Researcher: The target is an acyl carrier protein from Streptomyces.

Target sequence: MTSTMANSQQTTADKDELRAIVARVLELGTEEVTDDAGFRDDLGVDSLALLEIATQIEAAFGVSLTDDDISAADTLDEIQQLLDKARRSDS

Starting binder: SKARKRRIIEETRRILSGIMDSTSDEIVKEVKEEAGLSDEEERELRSIVLRSIAAIFSGILERIRALL

Structure prediction before any mutation:
Amino acid sequence: MTSTMANSQQTTADKDELRAIVARVLELGTEEVTDDAGFRDDLGVDSLALLEIATQIEAAFGVSLTDDDISAADTLDEIQQLLDKARRSDS
Amino acid sequence: SKARKRRIIEETRRILSGIMDSTSDEIVKEVKEEAGLSDEEERELRSIVLRSIAAIFSGILERIRALL
């Protein structure tokens, strides 16, 4: 019960896993994938890489993301918001 | 070399991504014109086509990576 009150630590762990997925697909160091870096403008993510990232996130977290939401998201923070939304729908 | 392999993979991914985007747009456009798709049907078709092509192209990239 007390662990649920440490939301910032759990969100950080989720975001670190999301960062690792993005870094792996793009063959970048995790330090290059900052929380607010633009996938398209800063990291050069193309449509194929974005779909690969989304597929790995769905598998890692056991969620389903719509293609519209994936296409609209441009940062780790936005992907975290999608993950949080998906988890609420499944609970 | 590793640098050469990375460059080949990166250039191939960039090209395949462009092909994926243009092909999916054309398929959806042609089917919408011929079948009269609703907005929802159009989105569903685009999603199916994009994800299907992405799976194929990801497989192509993995095979290329294995040979290099």

Modeller: All structures and binding outcomes here are computed predictions, not measurements.

Researcher: Is binding to the target worse or better with the binder changes S17H and S47Y?

Modeller: Worse, by prediction. Binder S17, in the first helix, rests against target D46 and hydrogen bonds to the backbone of target S47 and L48. The binder's own S47, in the second helix, hydrogen bonds to target D67. Rings may be too bulky to replace these small hydroxyl groups, but the variant has no reliable placement on the target, so its contacts are unknown. The starting sequence remains the working design.

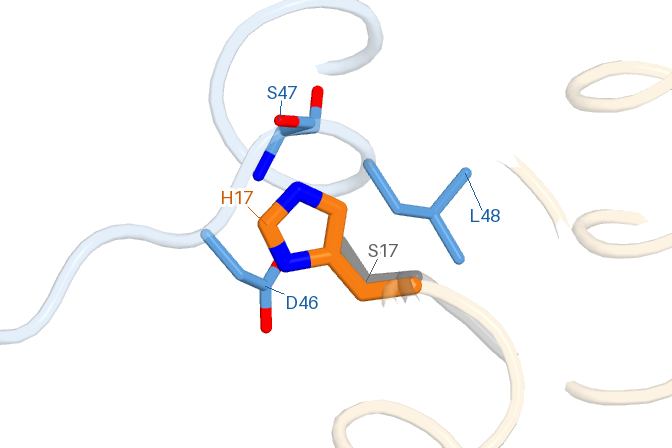
S17H is overlaid on the earlier design's pose near target D46, S47 and L48, with the old side chain gray, the new one orange and target residues blue. Only one of the repeated predictions is pictured each time, with dashes for its possible hydrogen bonds; the discussion ignores those that don't recur across predictions.

Researcher: Predict the consequence of R13L and R51Q for target engagement.

Modeller: Probably much weaker engagement. Binder R13 lies against target D46 and L48, while binder R51 forms salt bridges with target E58 and D67 and a hydrogen bond to the target's L65 backbone. Both changes remove positive charge facing an acidic surface, which may be why no clear binding mode emerges.

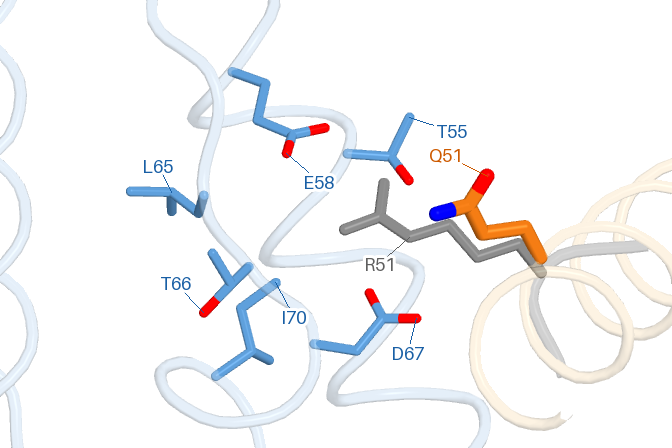
R51Q is overlaid on the earlier design's pose beside target E58, L65 and D67.

Researcher: What's the effect of L50H and F57Q on binding?

Modeller: Negative, and strongly so in the prediction. On the binder's second helix, L50 grazes target L51 and F57 sits against target L48. The variant's placement is uncertain, but polar side chains would plausibly cover those leucines less well than hydrophobic ones.

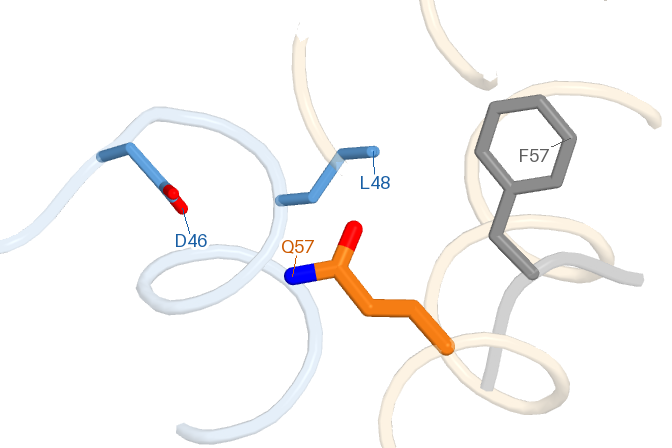
F57Q is shown with target D46 and L48.

Researcher: Would one anticipate the D21Q and R51I variant to bind less well than the working design?

Modeller: Yes, far weaker binding is anticipated, with no dependable arrangement of the complex. Binder D21 hydrogen bonds to target S47, and glutamine alters both its reach and its charge. Isoleucine at binder position 51 cannot form arginine's salt bridges. Either change could be responsible.

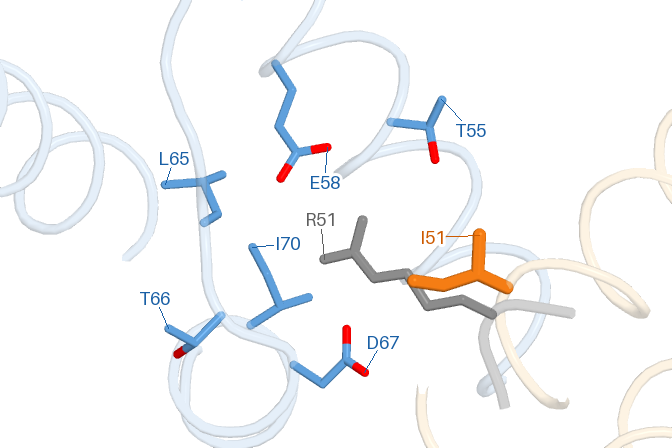
R51I is shown with target E58, L65 and D67.

Researcher: Is it true, as my colleague thinks, that the L61M variant binds more poorly than the working design?

Modeller: No, predicted binding is comparable. Binder L61 only brushes target L48, and methionine makes no lasting contact, suggesting that this second-helix position contributes little directly. Binder S17 gains a hydrogen bond to target S47 without evident benefit. The change is not kept.

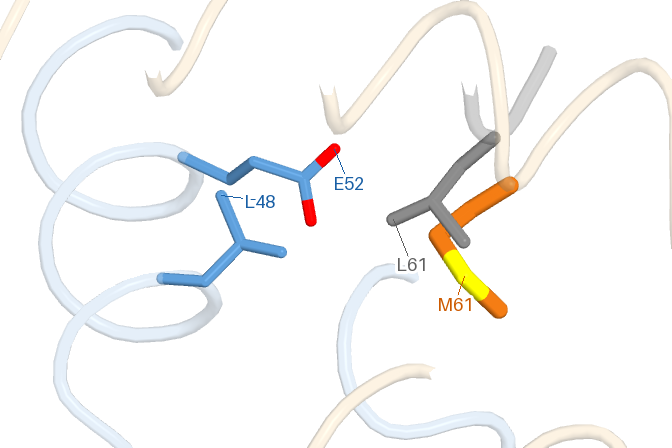
L61M is shown with target L48 and E52.

Researcher: What do M20N, D21E and L50I do to binding?

Modeller: They are predicted to weaken it greatly. Binder M20 nestles against target S47, L48 and L51, a largely hydrophobic patch that the shorter, polar asparagine may cover poorly. Glutamate could also overshoot the hydrogen bond to target S47, and isoleucine alters the shape beside target L51. With no trustworthy structure for the variant, these remain possibilities.

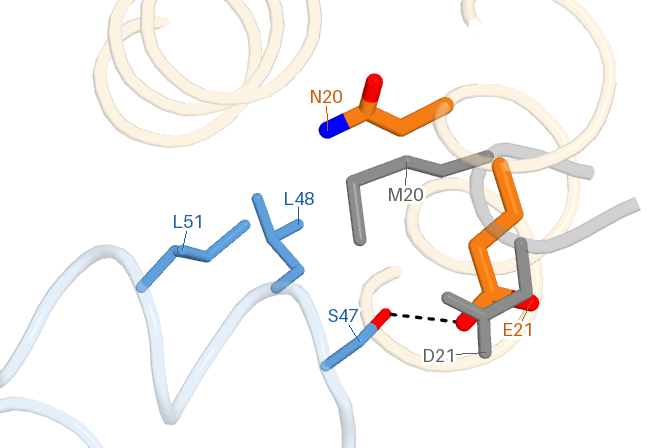
M20N and D21E are shown with target S47, L48 and L51.

Researcher: Is binding worse or better with R13E and L61F?

Modeller: Far worse, as modelled, and the binder finds no settled position. R13E puts a negative charge where arginine meets target D46, so repulsion is a reasonable guess. The added bulk at binder position 61, near target L48, may contribute too.

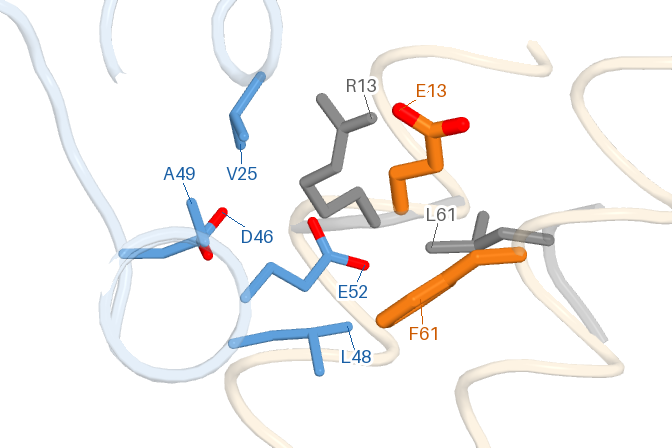
R13E and L61F are overlaid on the earlier design's pose near target D46, L48 and E52.

Researcher: Predict the consequence of S17K, R51Y and L61M for target engagement.

Modeller: Probably much weaker engagement, with no well-defined complex. L61M alone is about neutral, so suspicion falls on the others. Lysine is long for serine's place against the target backbone, and tyrosine lacks the charge that pairs with target E58 and D67.

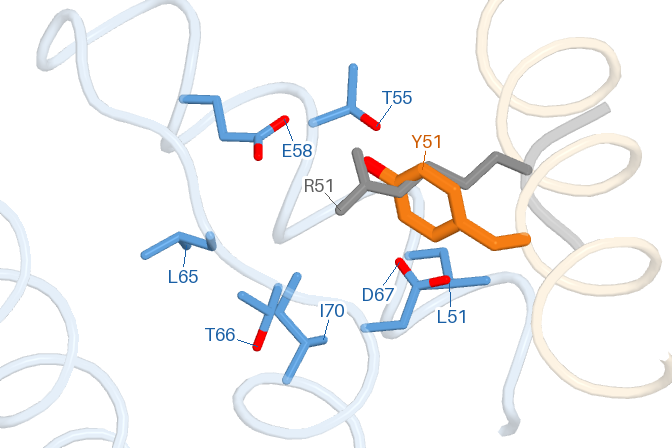
R51Y is shown with target L51, E58, L65 and D67.

Researcher: What's the effect of R13N and L61I?

Modeller: Negative, the prediction says. Asparagine lacks the length and charge that binder R13 offers target D46 and L48, and isoleucine reshapes a marginal contact with target L48. Losing arginine seems the likelier cause, though this step doesn't isolate it and the new contacts are unresolved.

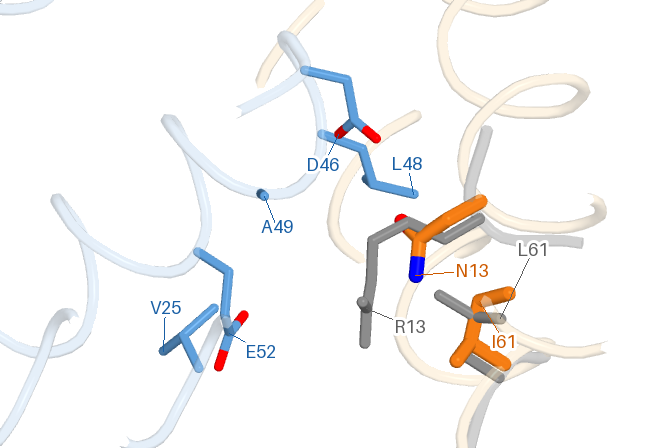
R13N and L61I are shown with target D46, L48 and E52.

Researcher: Would one anticipate weaker binding from S17A, L50I and A54L?

Modeller: Yes, much weaker binding is anticipated. Alanine removes the hydroxyl that binder S17 presents to the target backbone. Binder A54 already sits against target L51, so leucine may crowd it, particularly with binder position 50 altered a helical turn away. The variant cannot be placed reliably, and the working design is still the starting sequence.

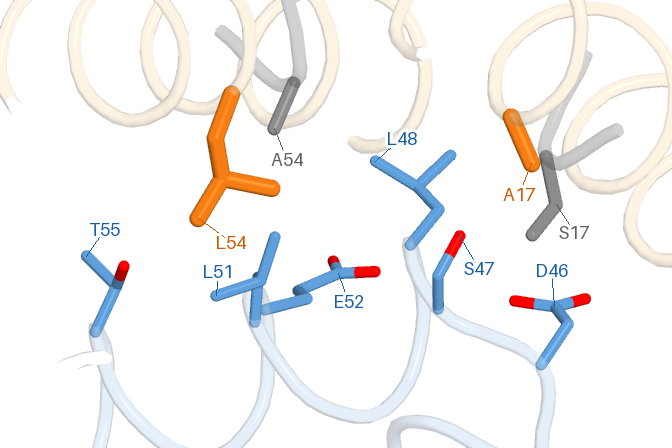
S17A and A54L are shown with target D46, S47, L48 and L51.

Researcher: My colleague thinks the R43K and L50M variant binds more poorly. Is that true?

Modeller: No, it is predicted to bind more strongly. Binder K43 preserves the salt bridge to target D68, while M50 settles against target L51, which leucine only grazes. Methionine's longer, flexible chain plausibly fills that space better, although its effect cannot be separated from the lysine's. Both changes enter the working design.

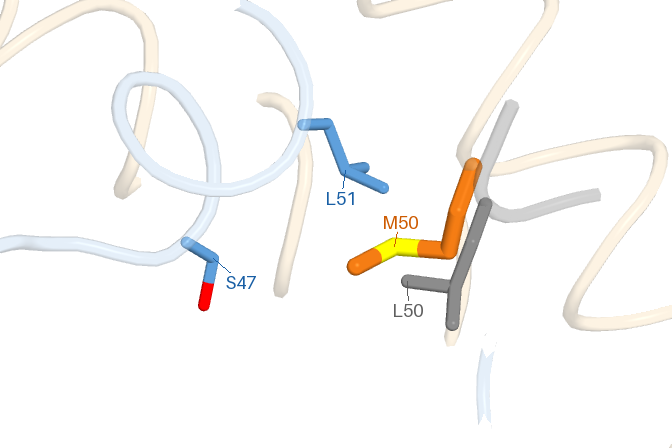
L50M is shown with target S47 and L51.

Researcher: What do F57Y and L61A do to binding?

Modeller: They weaken it sharply in the prediction, leaving the binding mode uncertain. Tyrosine adds a hydroxyl to the ring lying against target L48, which may be costly to bury. Alanine shortens a side chain that lightly touches target L48 and E52, perhaps exposing the same patch. Neither change is kept.

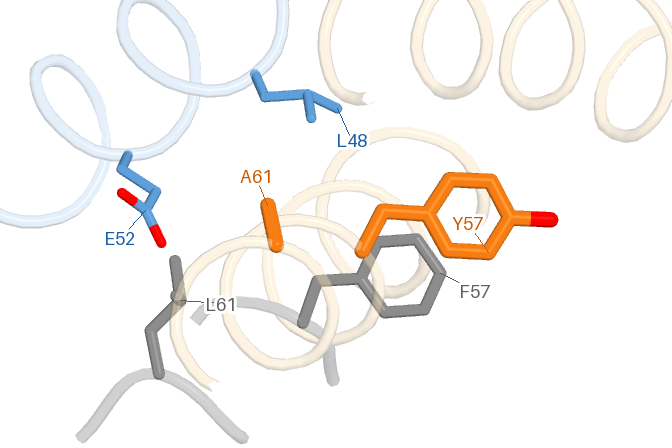
F57Y and L61A are shown with target L48 and E52.

Researcher: Is binding worse or better with E10N?

Modeller: Better, as computed. Binder E10, in the first helix, just reaches target L26, and asparagine lightly touches both L26 and E27. Binder R6 and I9 also come to rest against target E27. Removing a negative charge near that glutamate probably lets this end of the helix approach. The change is carried forward.

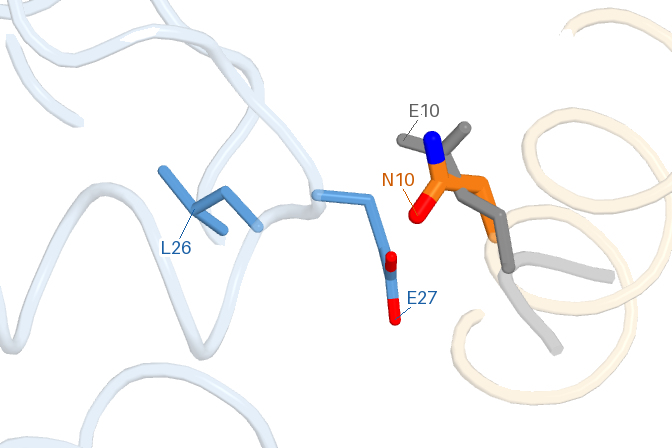
E10N is shown with target L26 and E27.

Researcher: Predict the consequence of I9M, E26R and I64L for target engagement.

Modeller: Probably stronger engagement. Binder M9 leans on target E27 as isoleucine does, and binder positions 26 and 64 make no persistent target contact before or after. The contacts don't explain the gain. All three changes join the working design.

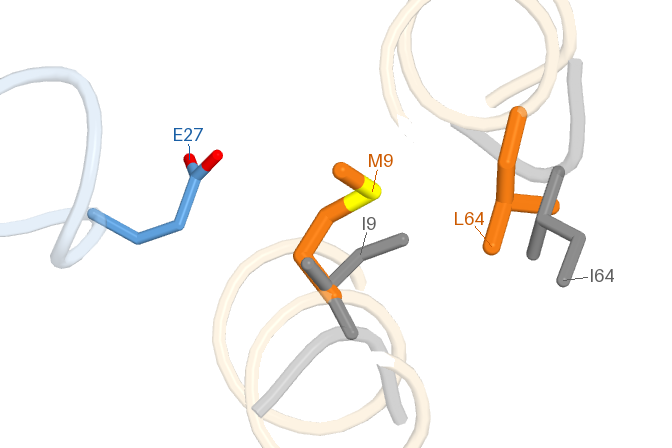
I9M and I64L are shown with target E27.

Researcher: What's the effect of R6S and N10S?

Modeller: Negative, with a large predicted loss. In the working design, binder R6 forms a salt bridge with target E32, lies along target E27 and hydrogen bonds to its backbone. Binder N10 also meets that glutamate and bonds to the target's L26 backbone. In the variant, binder S6 scarcely reaches target E27, and S10 has no stable contact. Binder M9 also loses target E27, and binder R13 loses a salt bridge to target D46, suggesting that the serines are too short to anchor this stretch. Both changes are dropped.

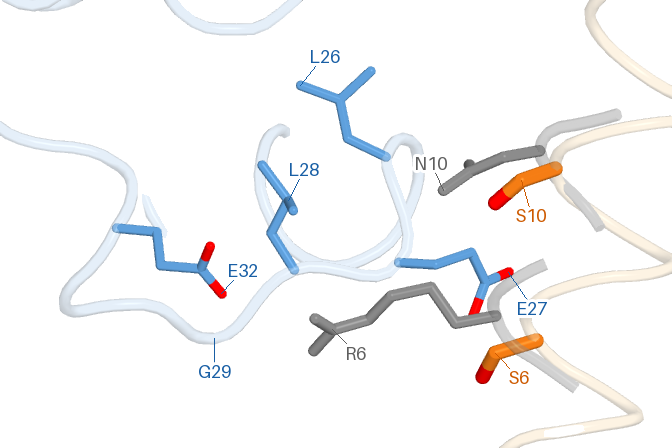
R6S and N10S are shown with target L26, E27 and E32.

Researcher: Would one anticipate the S17N, D21N and K43Y variant to bind less well than the working design?

Modeller: Yes, weaker binding is anticipated. Binder N17 still meets target D46 and L48 and bonds to the L48 backbone, but loses the bond to the target's S47 backbone. Binder N21 merely brushes target S47, and binder Y43 trades the salt bridge with target D68 for a hydrogen bond. Binder R13 shifts toward target V25 and E52, giving up its D46 salt bridge and L48 contact. Binder N10 loses its bond to target L26, while binder R65 gains one to the target's R24 backbone. The new contacts apparently fail to compensate, and the working design stands.

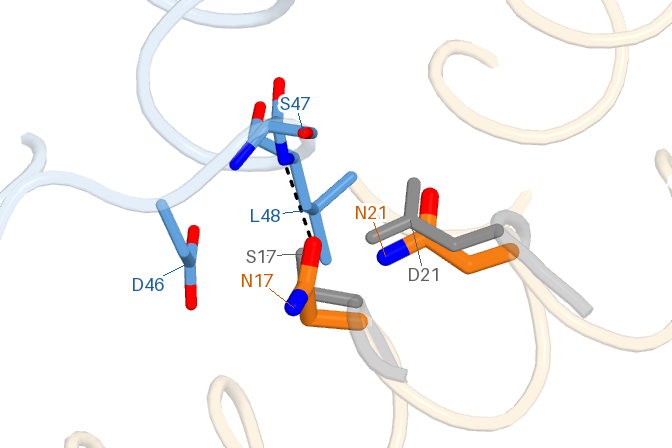
S17N and D21N are shown with target D46, S47 and L48.

Researcher: Which design comes out best overall?

Modeller: The one carrying I9M, E10N, E26R, R43K, L50M and I64L. It is predicted to bind far better than the start, with a confidently modelled interface.

Its sequence: SKARKRRIMNETRRILSGIMDSTSDRIVKEVKEEAGLSDEEEKELRSIVMRSIAAIFSGILERLRALL

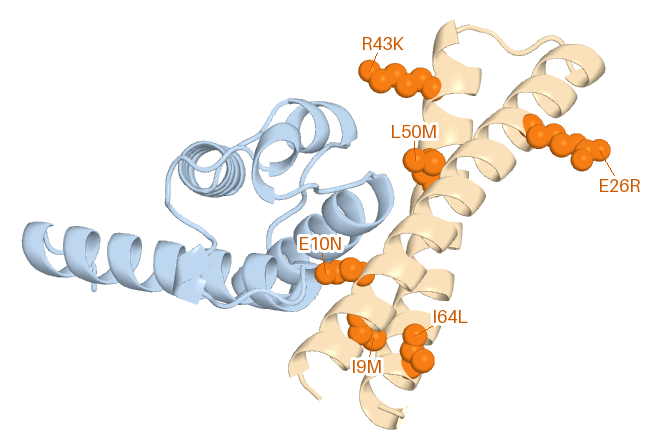
The whole final complex shows the target in pale blue and the binder in pale orange, with side chains that differ from the start as orange spheres.

Researcher: What does this target want from a binder?

Modeller: The predictions favor a hydrophobic centre over target L48 and L51, supplied by binder M20, M50, a small A54 and an aromatic F57. Beside it, they favor short hydrogen-bonding side chains, with binder S17 at the backbone of target S47 and L48, and binder D21 at target S47.

Around that centre, they favor positive charges facing the target's acids: binder R6 with target E32, R13 with D46, K43 with D68, R51 with E58 and D67, and R65 with E27. Near target L26 and E27, binder position 10 does better with neutral asparagine than with glutamate.

The predictions argue against stripping those positive charges, making the centre polar, enlarging binder positions 17 or 54, removing the hydroxyl at 17, or shortening 6 and 10 to serine. Most of these changes come in combination, so the overall pattern is firmer than the verdict on any single residue.